Researcher: The target is phosphopantetheine adenylyltransferase from an Actinomycetes bacterium.

Target sequence: MKILIPGSFDPPTNGHIDVINRCSDIFSDIVVGVVVNPSKDSLFSPDERSSILEEIYSNKSNVTVESFEGLLVDFATSQSVDAIVKGLRAMTDFDYEFQMAQANSTLKGFETIFIPSSPEYGYLSSSMVKEIHSYGGDISSLVPKNVLEKMKNV

Starting minibinder sequence: QKRPRRFSPEVWKFTKKYIEDANEKYQSGEQSSLILIVDKDNNVIVIDSDGDQTIFYPDGDVEVVKNQ

In silico complex, binder last:
């Protein structure tokens, strides 16, 4: 089963890595889709975000990193994936995510699989990482090592 | 023909309550895993750590499939 895990990954967090790693153990082929939104200010460029993830997954042959712009379901079709997999950080995203999954199913017939974050990452988001970092807080336990190094320059 | 694709507010409220309870068991460690699926027909499938599936249909039907 080939799956797509979409996200902005700006920056990638240990919560994202948790979901991707659990998927890499379950599914045969994983596409990590880095969402490009040209109208949104980002901490890292799409190329930087992709390179971070490519480095992390360089030794996992079943994980591929691709950036994309536009509709998620169009990209999913172009990658010939069987399902879309999304992480759930907390139940506050639940209604929105299920509404989007139902829309995607109706439009293109994709199955959406939700994997709740491990309890230790339940509150972790890229926005939280950016906020803590902006105040000089310690993010070393919240992000991968290569992200931590790149965050020193921002 | 096809089953209805939309959950009524009442059916969704019931389905969401079950999912919230399942997530609480996962977050507390009572369950070691949890998977939620919105399938191609908009059915909602909740898979617990035993691999048992609870299938919520938009028309309000519920089916439990035990893992073999």
């Amino acid at each position: 089963m080939k799956i797509l895990i979409p996200g902005s990954f700006d920056p990638p967090t240990n919560g994202h890595i948790d979901v991707i790693n659990r998927c890499s153990d379950i599914f045969s082929d994983i596409v990590v889709g880095v969402v490009v939104n040209p109208s949104k200010d980002s901490l890292f460029s799409p190329d930087e975000r992709s390179s971070i993830l490519e480095e992390i997954y360089s030794n996992k042959s079943n994980v591929t990193v691709e950036s994309f712009e536009g509709l998620l379901v169009d990209f999913a079709t172009s990658q010939s994936v069987d399902a879309i997999v999304k992480g759930l950080r907390a139940m506050t995203d639940f209604d929105y995510e299920f509404q989007m999954a139902q829309a995607n199913s109706t439009l293109k017939g994709f199955e959406t699989i939700f994997i709740p974050s491990s309890p230790e990452y339940g509150y972790l988001s890229s926005s939280m990482v950016k906020e803590i970092h902006s105040y000089g807080g310690d993010i070393s336990s919240l992000v991968p090592k290569n992200v931590l190094e790149k965050m020193k320059n921002v | 023909q096809k089953r209805p694709r939309r959950f009524s507010p009442e059916v969704w409220k019931f389905t969401k309550k079950y999912i919230e309870d399942a997530n609480e068991k996962y977050q507390s460690g009572e369950q070691s895993s949890l998977i939620l699926i919105v399938d191609k027909d908009n059915n909602v499938i909740v898979i617990d750590s035993d691999g048992d599936q609870t299938i919520f249909y938009p028309d309000g039907d519920v089916e439990v499939v035990k893992n073999q």

Nothing here is measured in a lab; the structures and the effects of mutations all come from computational prediction.

The first step makes p.Glu20Arg and p.Asn23Leu in the binder's first helix. What happens?

Modeller: The pair is predicted to boost binding, and both mutations are kept. Glu20 only grazes target Met91, whereas Arg20 packs against it, as binder Lys16 now does too. Position 23 trades a polar side chain on Met91 for a hydrophobic one on target Ala90. Burying more nonpolar surface plausibly helps, though this step cannot divide the credit.

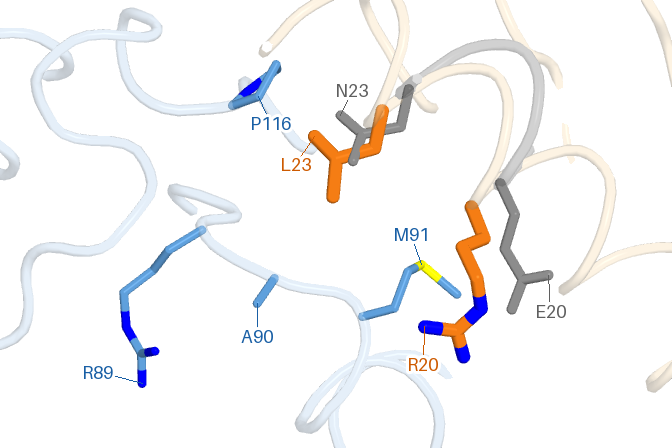
The mutations p.Glu20Arg and p.Asn23Leu near target Arg89, Ala90, Met91 and Pro116, with old side chains gray, new ones orange and target residues blue. These views use one predicted model apiece and draw its polar contacts as dashes; a bond that most other predictions lack is treated as absent in the text.

Researcher: What about p.Gln27Met, further along that helix?

Modeller: Predicted affinity is higher, so this becomes the best design so far. Gln27 merely brushes target Arg89 and Pro119, while Met27 lies against Pro119 and Gly122. A flexible, nonpolar side chain probably suits that loop better than an amide. Binder residues 16, 19 and 20 also leave target Met91, with Lys16 and Arg20 settling on Phe94.

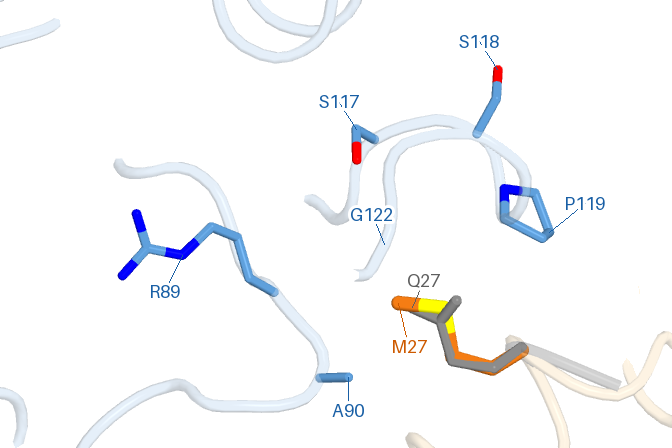
The mutation p.Gln27Met beside target Pro119 and Gly122.

Researcher: Next are p.Leu23Val and, in the first strand, p.Leu36Lys.

Modeller: That design is far less likely to bind, by the model, and is dropped. In the best design so far, Leu23 rests on target Leu88, and Leu36 packs on target Phe114 while hydrogen bonding to it backbone to backbone. The variant cannot be placed on the target reliably, so there are no new contacts to read. A charge among hydrophobic residues could be costly, but two things change here.

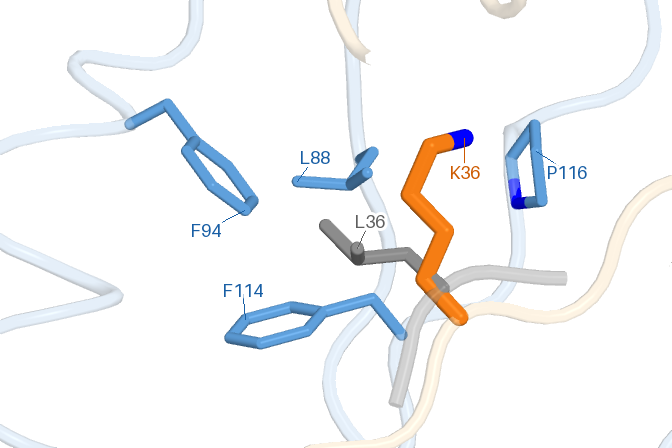
The mutation p.Leu36Lys near target Leu88, Phe94, Phe114 and Pro116.

Researcher: How does p.Asp39Tyr fare, at the end of that strand?

Modeller: It underperforms badly in silico and is discarded. Asp39 lies against target Glu111, with a backbone hydrogen bond to Ser105. Tyr39 instead packs on target Ala101, Gln102 and Ser105 and pairs its backbone with Thr112. Meanwhile, binder Ile37 takes over from Leu36 in pairing with target Phe114. The strand seems to slip by one residue to accommodate the ring, so the extra packing may cost it a better alignment.

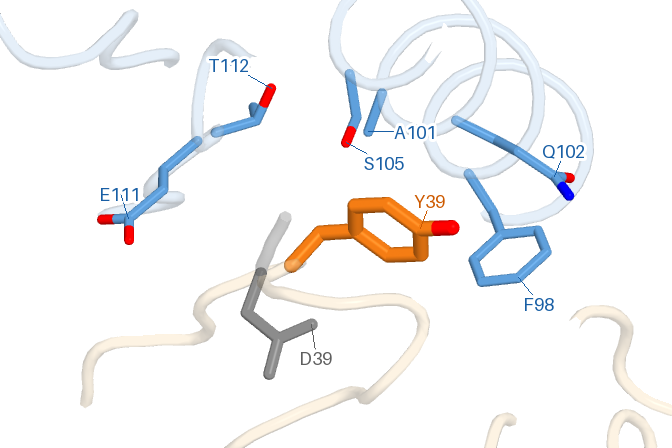
The mutation p.Asp39Tyr among target Ala101, Gln102, Ser105, Glu111 and Thr112.

Researcher: And p.Met27Asn with p.Leu34Phe, in the loop before the strand?

Modeller: Predicted affinity is lower, and neither is kept. Short, polar Asn27 only skims target Ala90 and Pro119, giving up methionine's packing on Pro119 and Gly122. Phe34 sits against target Leu88 and Pro116, which Leu34 hardly reaches. The loss at 27 may outweigh that new contact, although the phenylalanine could itself be unhelpful.

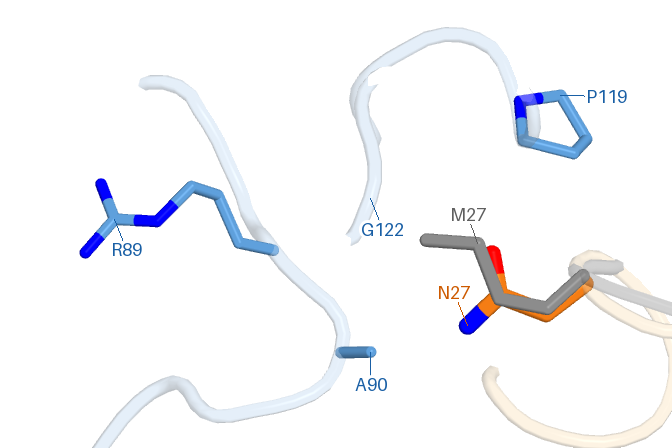
The mutation p.Met27Asn near target Ala90, Pro119 and Gly122.

Researcher: What does p.Asp39Asn do?

Modeller: Predicted binding is essentially unchanged, so Asp39 stays. Asn39 still lies against target Glu111 but lacks the backbone bond to Ser105, and binder Leu34 picks up target Leu88. Neither the charge nor that bond looks essential, which points to bulk as the trouble with tyrosine.

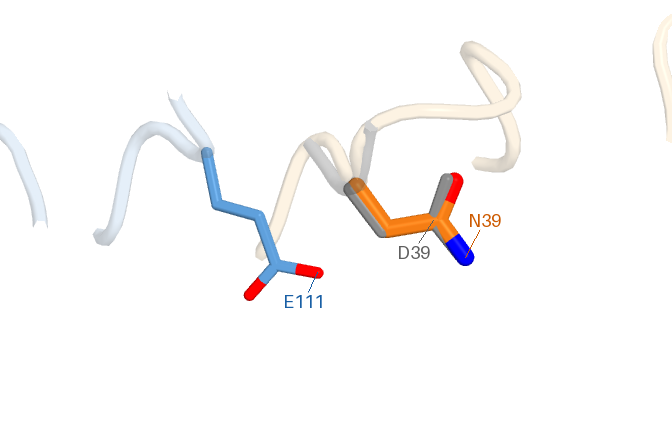
The mutation p.Asp39Asn beside target Glu111.

Researcher: Suppose position 20 reverts, with p.Arg20Glu.

Modeller: The two designs perform alike in silico, and Arg20 remains. Either side chain packs on target Phe94, presumably through its nonpolar stem, and with glutamate, binder Leu23 and Leu36 reach that ring too. Charge seems to matter little here, which suggests that position 23 supplied the first step's gain.

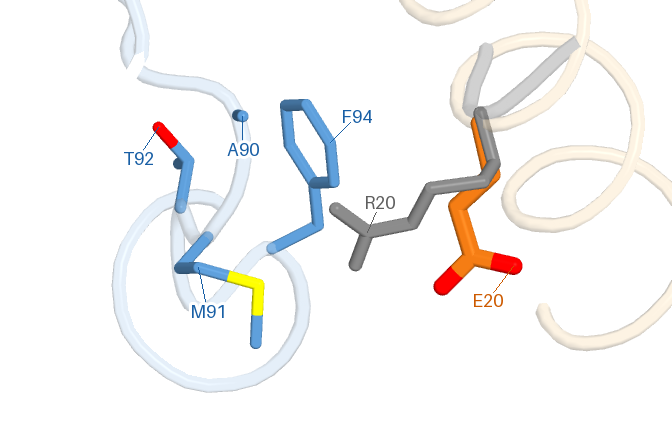
The mutation p.Arg20Glu near target Met91 and Phe94.

Researcher: Then comes p.Lys16Asp in the helix, with p.Val44Pro in the second strand.

Modeller: Together they are predicted to impair binding severely, and both are rejected. Lys16 packs on target Phe94 and Asp95 and forms a salt bridge with the latter, whereas Asp16 puts like charges side by side. Binder Arg20 leaves Phe94 and bridges to Asp95 instead, without rescuing the design. Pro44 keeps valine's contact with target Phe98, but proline has no backbone NH and may distort the strand. Either mutation could be responsible.

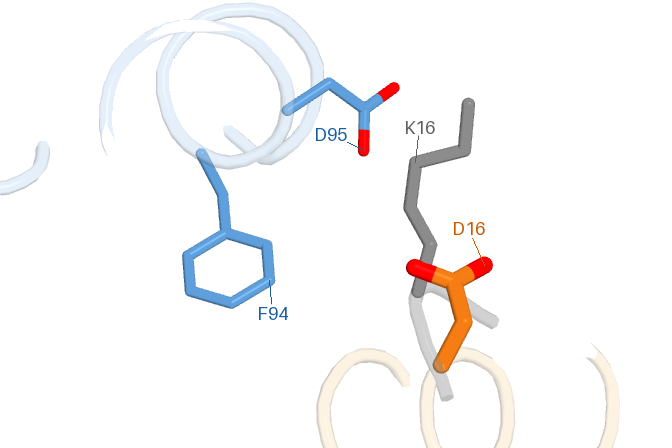
The mutation p.Lys16Asp beside target Phe94 and Asp95.

Researcher: What about p.Tyr26Asn in the helix together with p.Leu36Tyr?

Modeller: The pair underperforms in silico and is not carried forward. Tyr26 packs on target Pro116 and Pro119 and hydrogen bonds to the backbone of Ser117; Asn26 scarcely reaches any of them. Tyr36 keeps the backbone pairing with target Phe114 and extends its packing to Leu88, Phe98 and Pro116, while binder Trp12 loses target Phe94. Aromatic rings sit well against prolines, so removing one may hurt, as may crowding at 36.

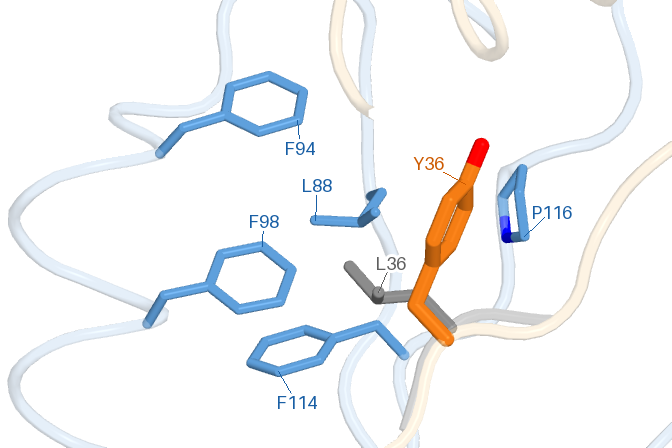
The mutation p.Leu36Tyr among target Leu88, Phe94, Phe98, Phe114 and Pro116.

Researcher: And p.Tyr26Val with p.Leu34Val?

Modeller: Predicted affinity is much lower, so both are dropped. Val26 makes only glancing contact with the two target prolines and has no hydroxyl to bond with Ser117. Binder Met27 also loses target Gly122, though Val34 gains packing on Pro116. Both designs lacking Tyr26 fall behind, which suggests its reach matters, but neither changes it alone.

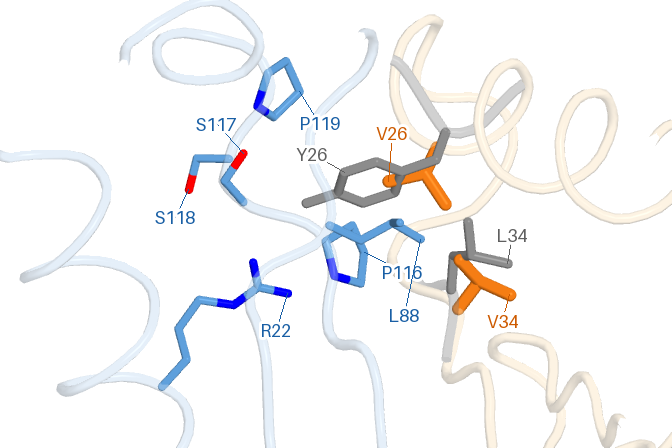
The mutations p.Tyr26Val and p.Leu34Val near target Leu88, Pro116, Ser117 and Pro119.

Researcher: The next step combines p.Leu36Val with p.Lys40Leu, in the loop after the first strand.

Modeller: The model finds this about as likely to bind, and the best design so far stands. Val36 packs on target Phe98 rather than Phe114 but retains the backbone pairing. Leu40 keeps lysine's backbone bond to target Ser105 and its contact with Gly109, adding Phe110 and Glu111. Both positions may tolerate change because their hydrogen bonds come from the main chain.

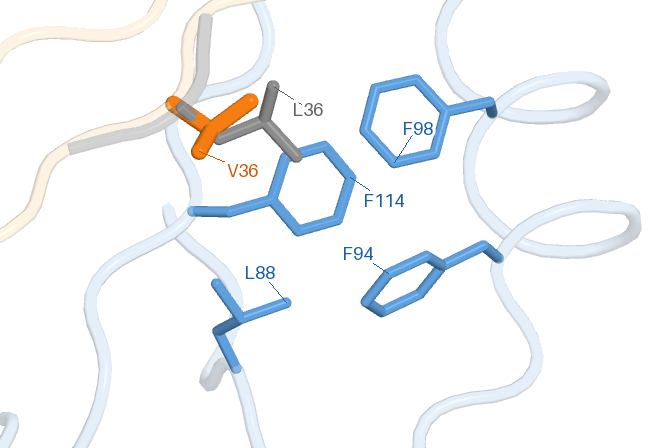
The mutation p.Leu36Val near target Leu88, Phe94, Phe98 and Phe114.

Researcher: How about p.Phe7Leu, in the loop before the helix, with p.Met27Ala?

Modeller: They are predicted to diminish binding sharply and are set aside. Phe7 packs on target Phe98, while Leu7 only brushes Gln102. Ala27 is too short to cover target Pro119 and Gly122, and just grazes the proline. Hydrophobic contact is lost at both ends of the helix, and the two costs cannot be separated.

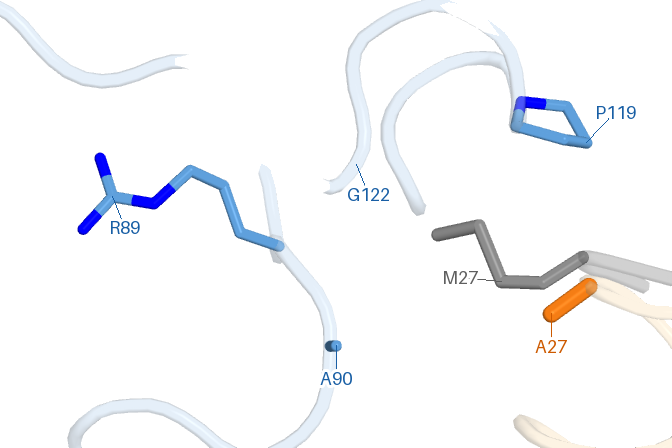
The mutation p.Met27Ala near target Pro119 and Gly122.

Researcher: What happens with p.Leu36Ala and p.Lys40Arg?

Modeller: Predicted affinity holds about level, so neither is adopted. Ala36 loses the packing on target Phe114 but keeps the backbone bond. Arg40 preserves the bond to target Ser105, adds one to the backbone of Gly109 and lies against Glu111. Unless arginine is masking a loss, position 36 needs its strand pairing more than a large side chain.

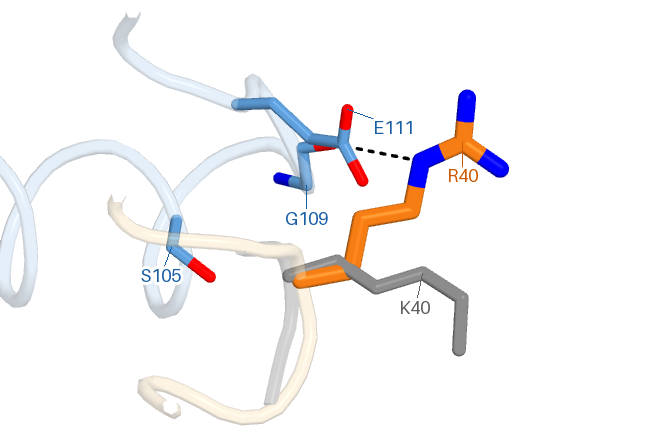
The mutation p.Lys40Arg beside target Ser105, Gly109 and Glu111.

Researcher: And p.Leu23Val by itself?

Modeller: It makes no clear difference to predicted binding, and Leu23 stays. Valine still packs on target Leu88 and also meets Phe94, so a smaller hydrophobic residue appears sufficient. That implicates Lys36 in the large drop seen when the two were combined.

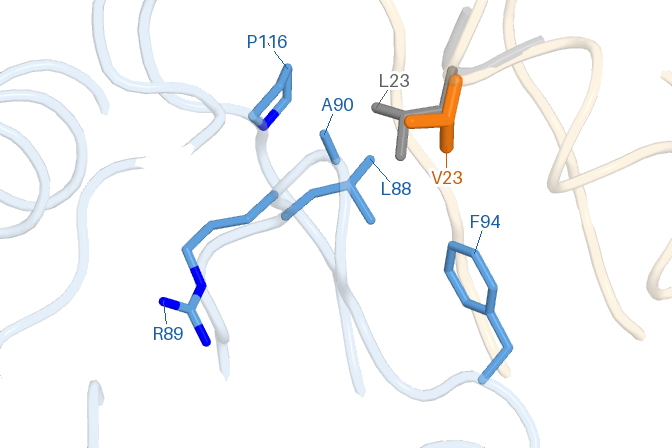
The mutation p.Leu23Val near target Leu88, Ala90 and Phe94.

Researcher: What about p.Trp12Ile and p.Lys16Phe, both in the helix?

Modeller: This design is much less likely to bind, by the model, and is discarded. Trp12 packs on target Phe94 and Phe98 and hydrogen bonds to Asp95, whereas Ile12 makes no lasting contact. Phe16 spreads over target Met91, Phe94, Asp95 and Phe98 but cannot form lysine's salt bridge. Asp95 thus loses both polar partners, and the new ring apparently cannot make up for that and the missing tryptophan.

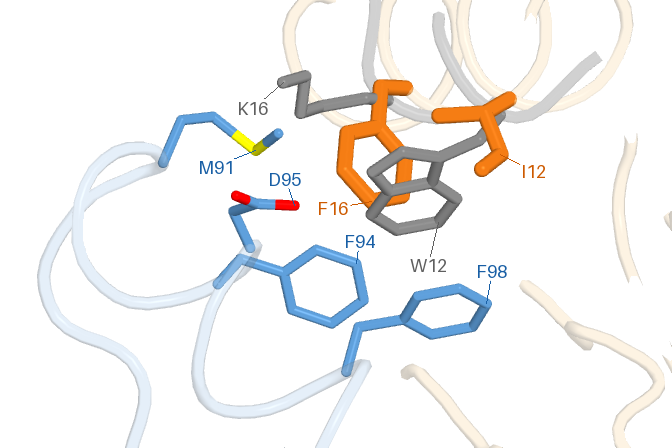
The mutations p.Trp12Ile and p.Lys16Phe against target Met91, Phe94, Asp95 and Phe98.

Researcher: How does p.Arg6Lys do, in the N-terminal loop?

Modeller: It is neutral in silico, so Arg6 is retained. Both residues are positively charged and only skim target Gln102, leaving little to change.

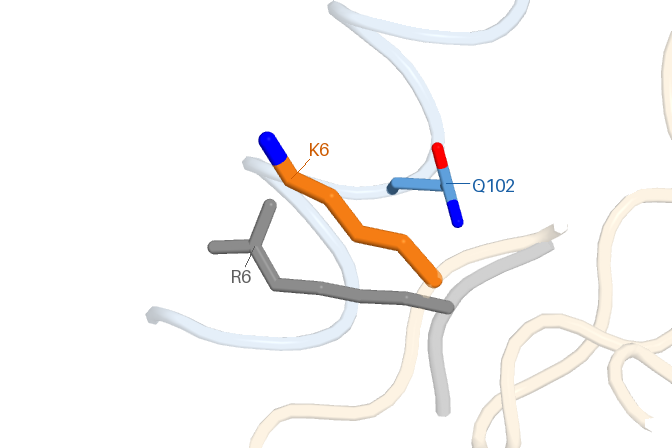
The mutation p.Arg6Lys near target Gln102.

Researcher: And p.Arg6Ser with p.Leu34Asn?

Modeller: The combination is predicted to impair binding and is not kept. Ser6 grazes target Gln102, as arginine does. Leu34 lightly touches target Leu88, Phe114 and Pro116, and Asn34 the last two. Such slight contacts do not explain the drop.

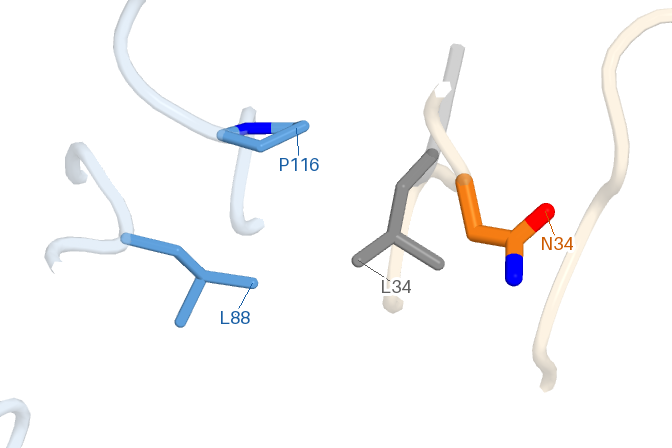
The mutation p.Leu34Asn near target Leu88 and Pro116.

Researcher: Which design is best overall?

Modeller: The one carrying p.Glu20Arg, p.Asn23Leu and p.Gln27Met. It far outperforms the start in silico, and its interface is modelled with confidence.

Final sequence: QKRPRRFSPEVWKFTKKYIRDALEKYMSGEQSSLILIVDKDNNVIVIDSDGDQTIFYPDGDVEVVKNQ

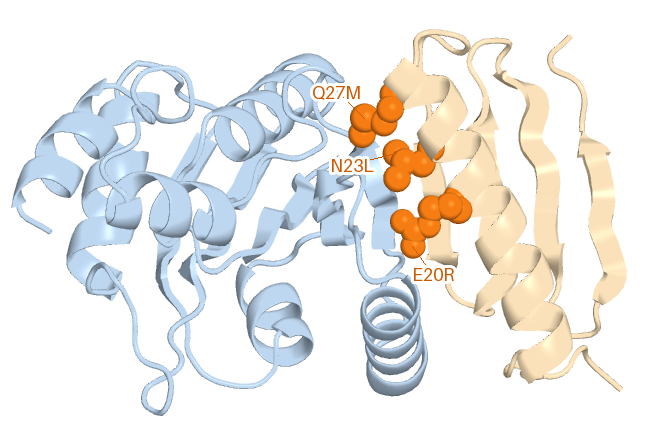
The whole final complex, with the target pale blue, the binder pale orange and the side chains that differ from the start as orange spheres.

Researcher: So what does this target want from a binder?

Modeller: The predictions favor a helix with hydrophobic side chains on the target's nonpolar patches: leucine or valine at 23 for Leu88, and methionine at 27 for Pro119 and Gly122. They also favor keeping binder Tyr26 on the target's prolines, Phe7 on Phe98, Trp12 on Phe94 and Phe98, and Lys16 paired with Asp95, although those four were changed only alongside other mutations.

Beside the helix, they favor a strand whose residues 36 and 38 pair through the backbone with target Phe114 and Thr112, with a small or medium nonpolar residue at 36 and a compact one at 39. Binder positions 20 and 40 look permissive. The things to avoid are a bulky ring at 39 and, judging from paired mutations, lysine at 36, a negative charge facing target Asp95, proline at 44, and short side chains at 26 or 27.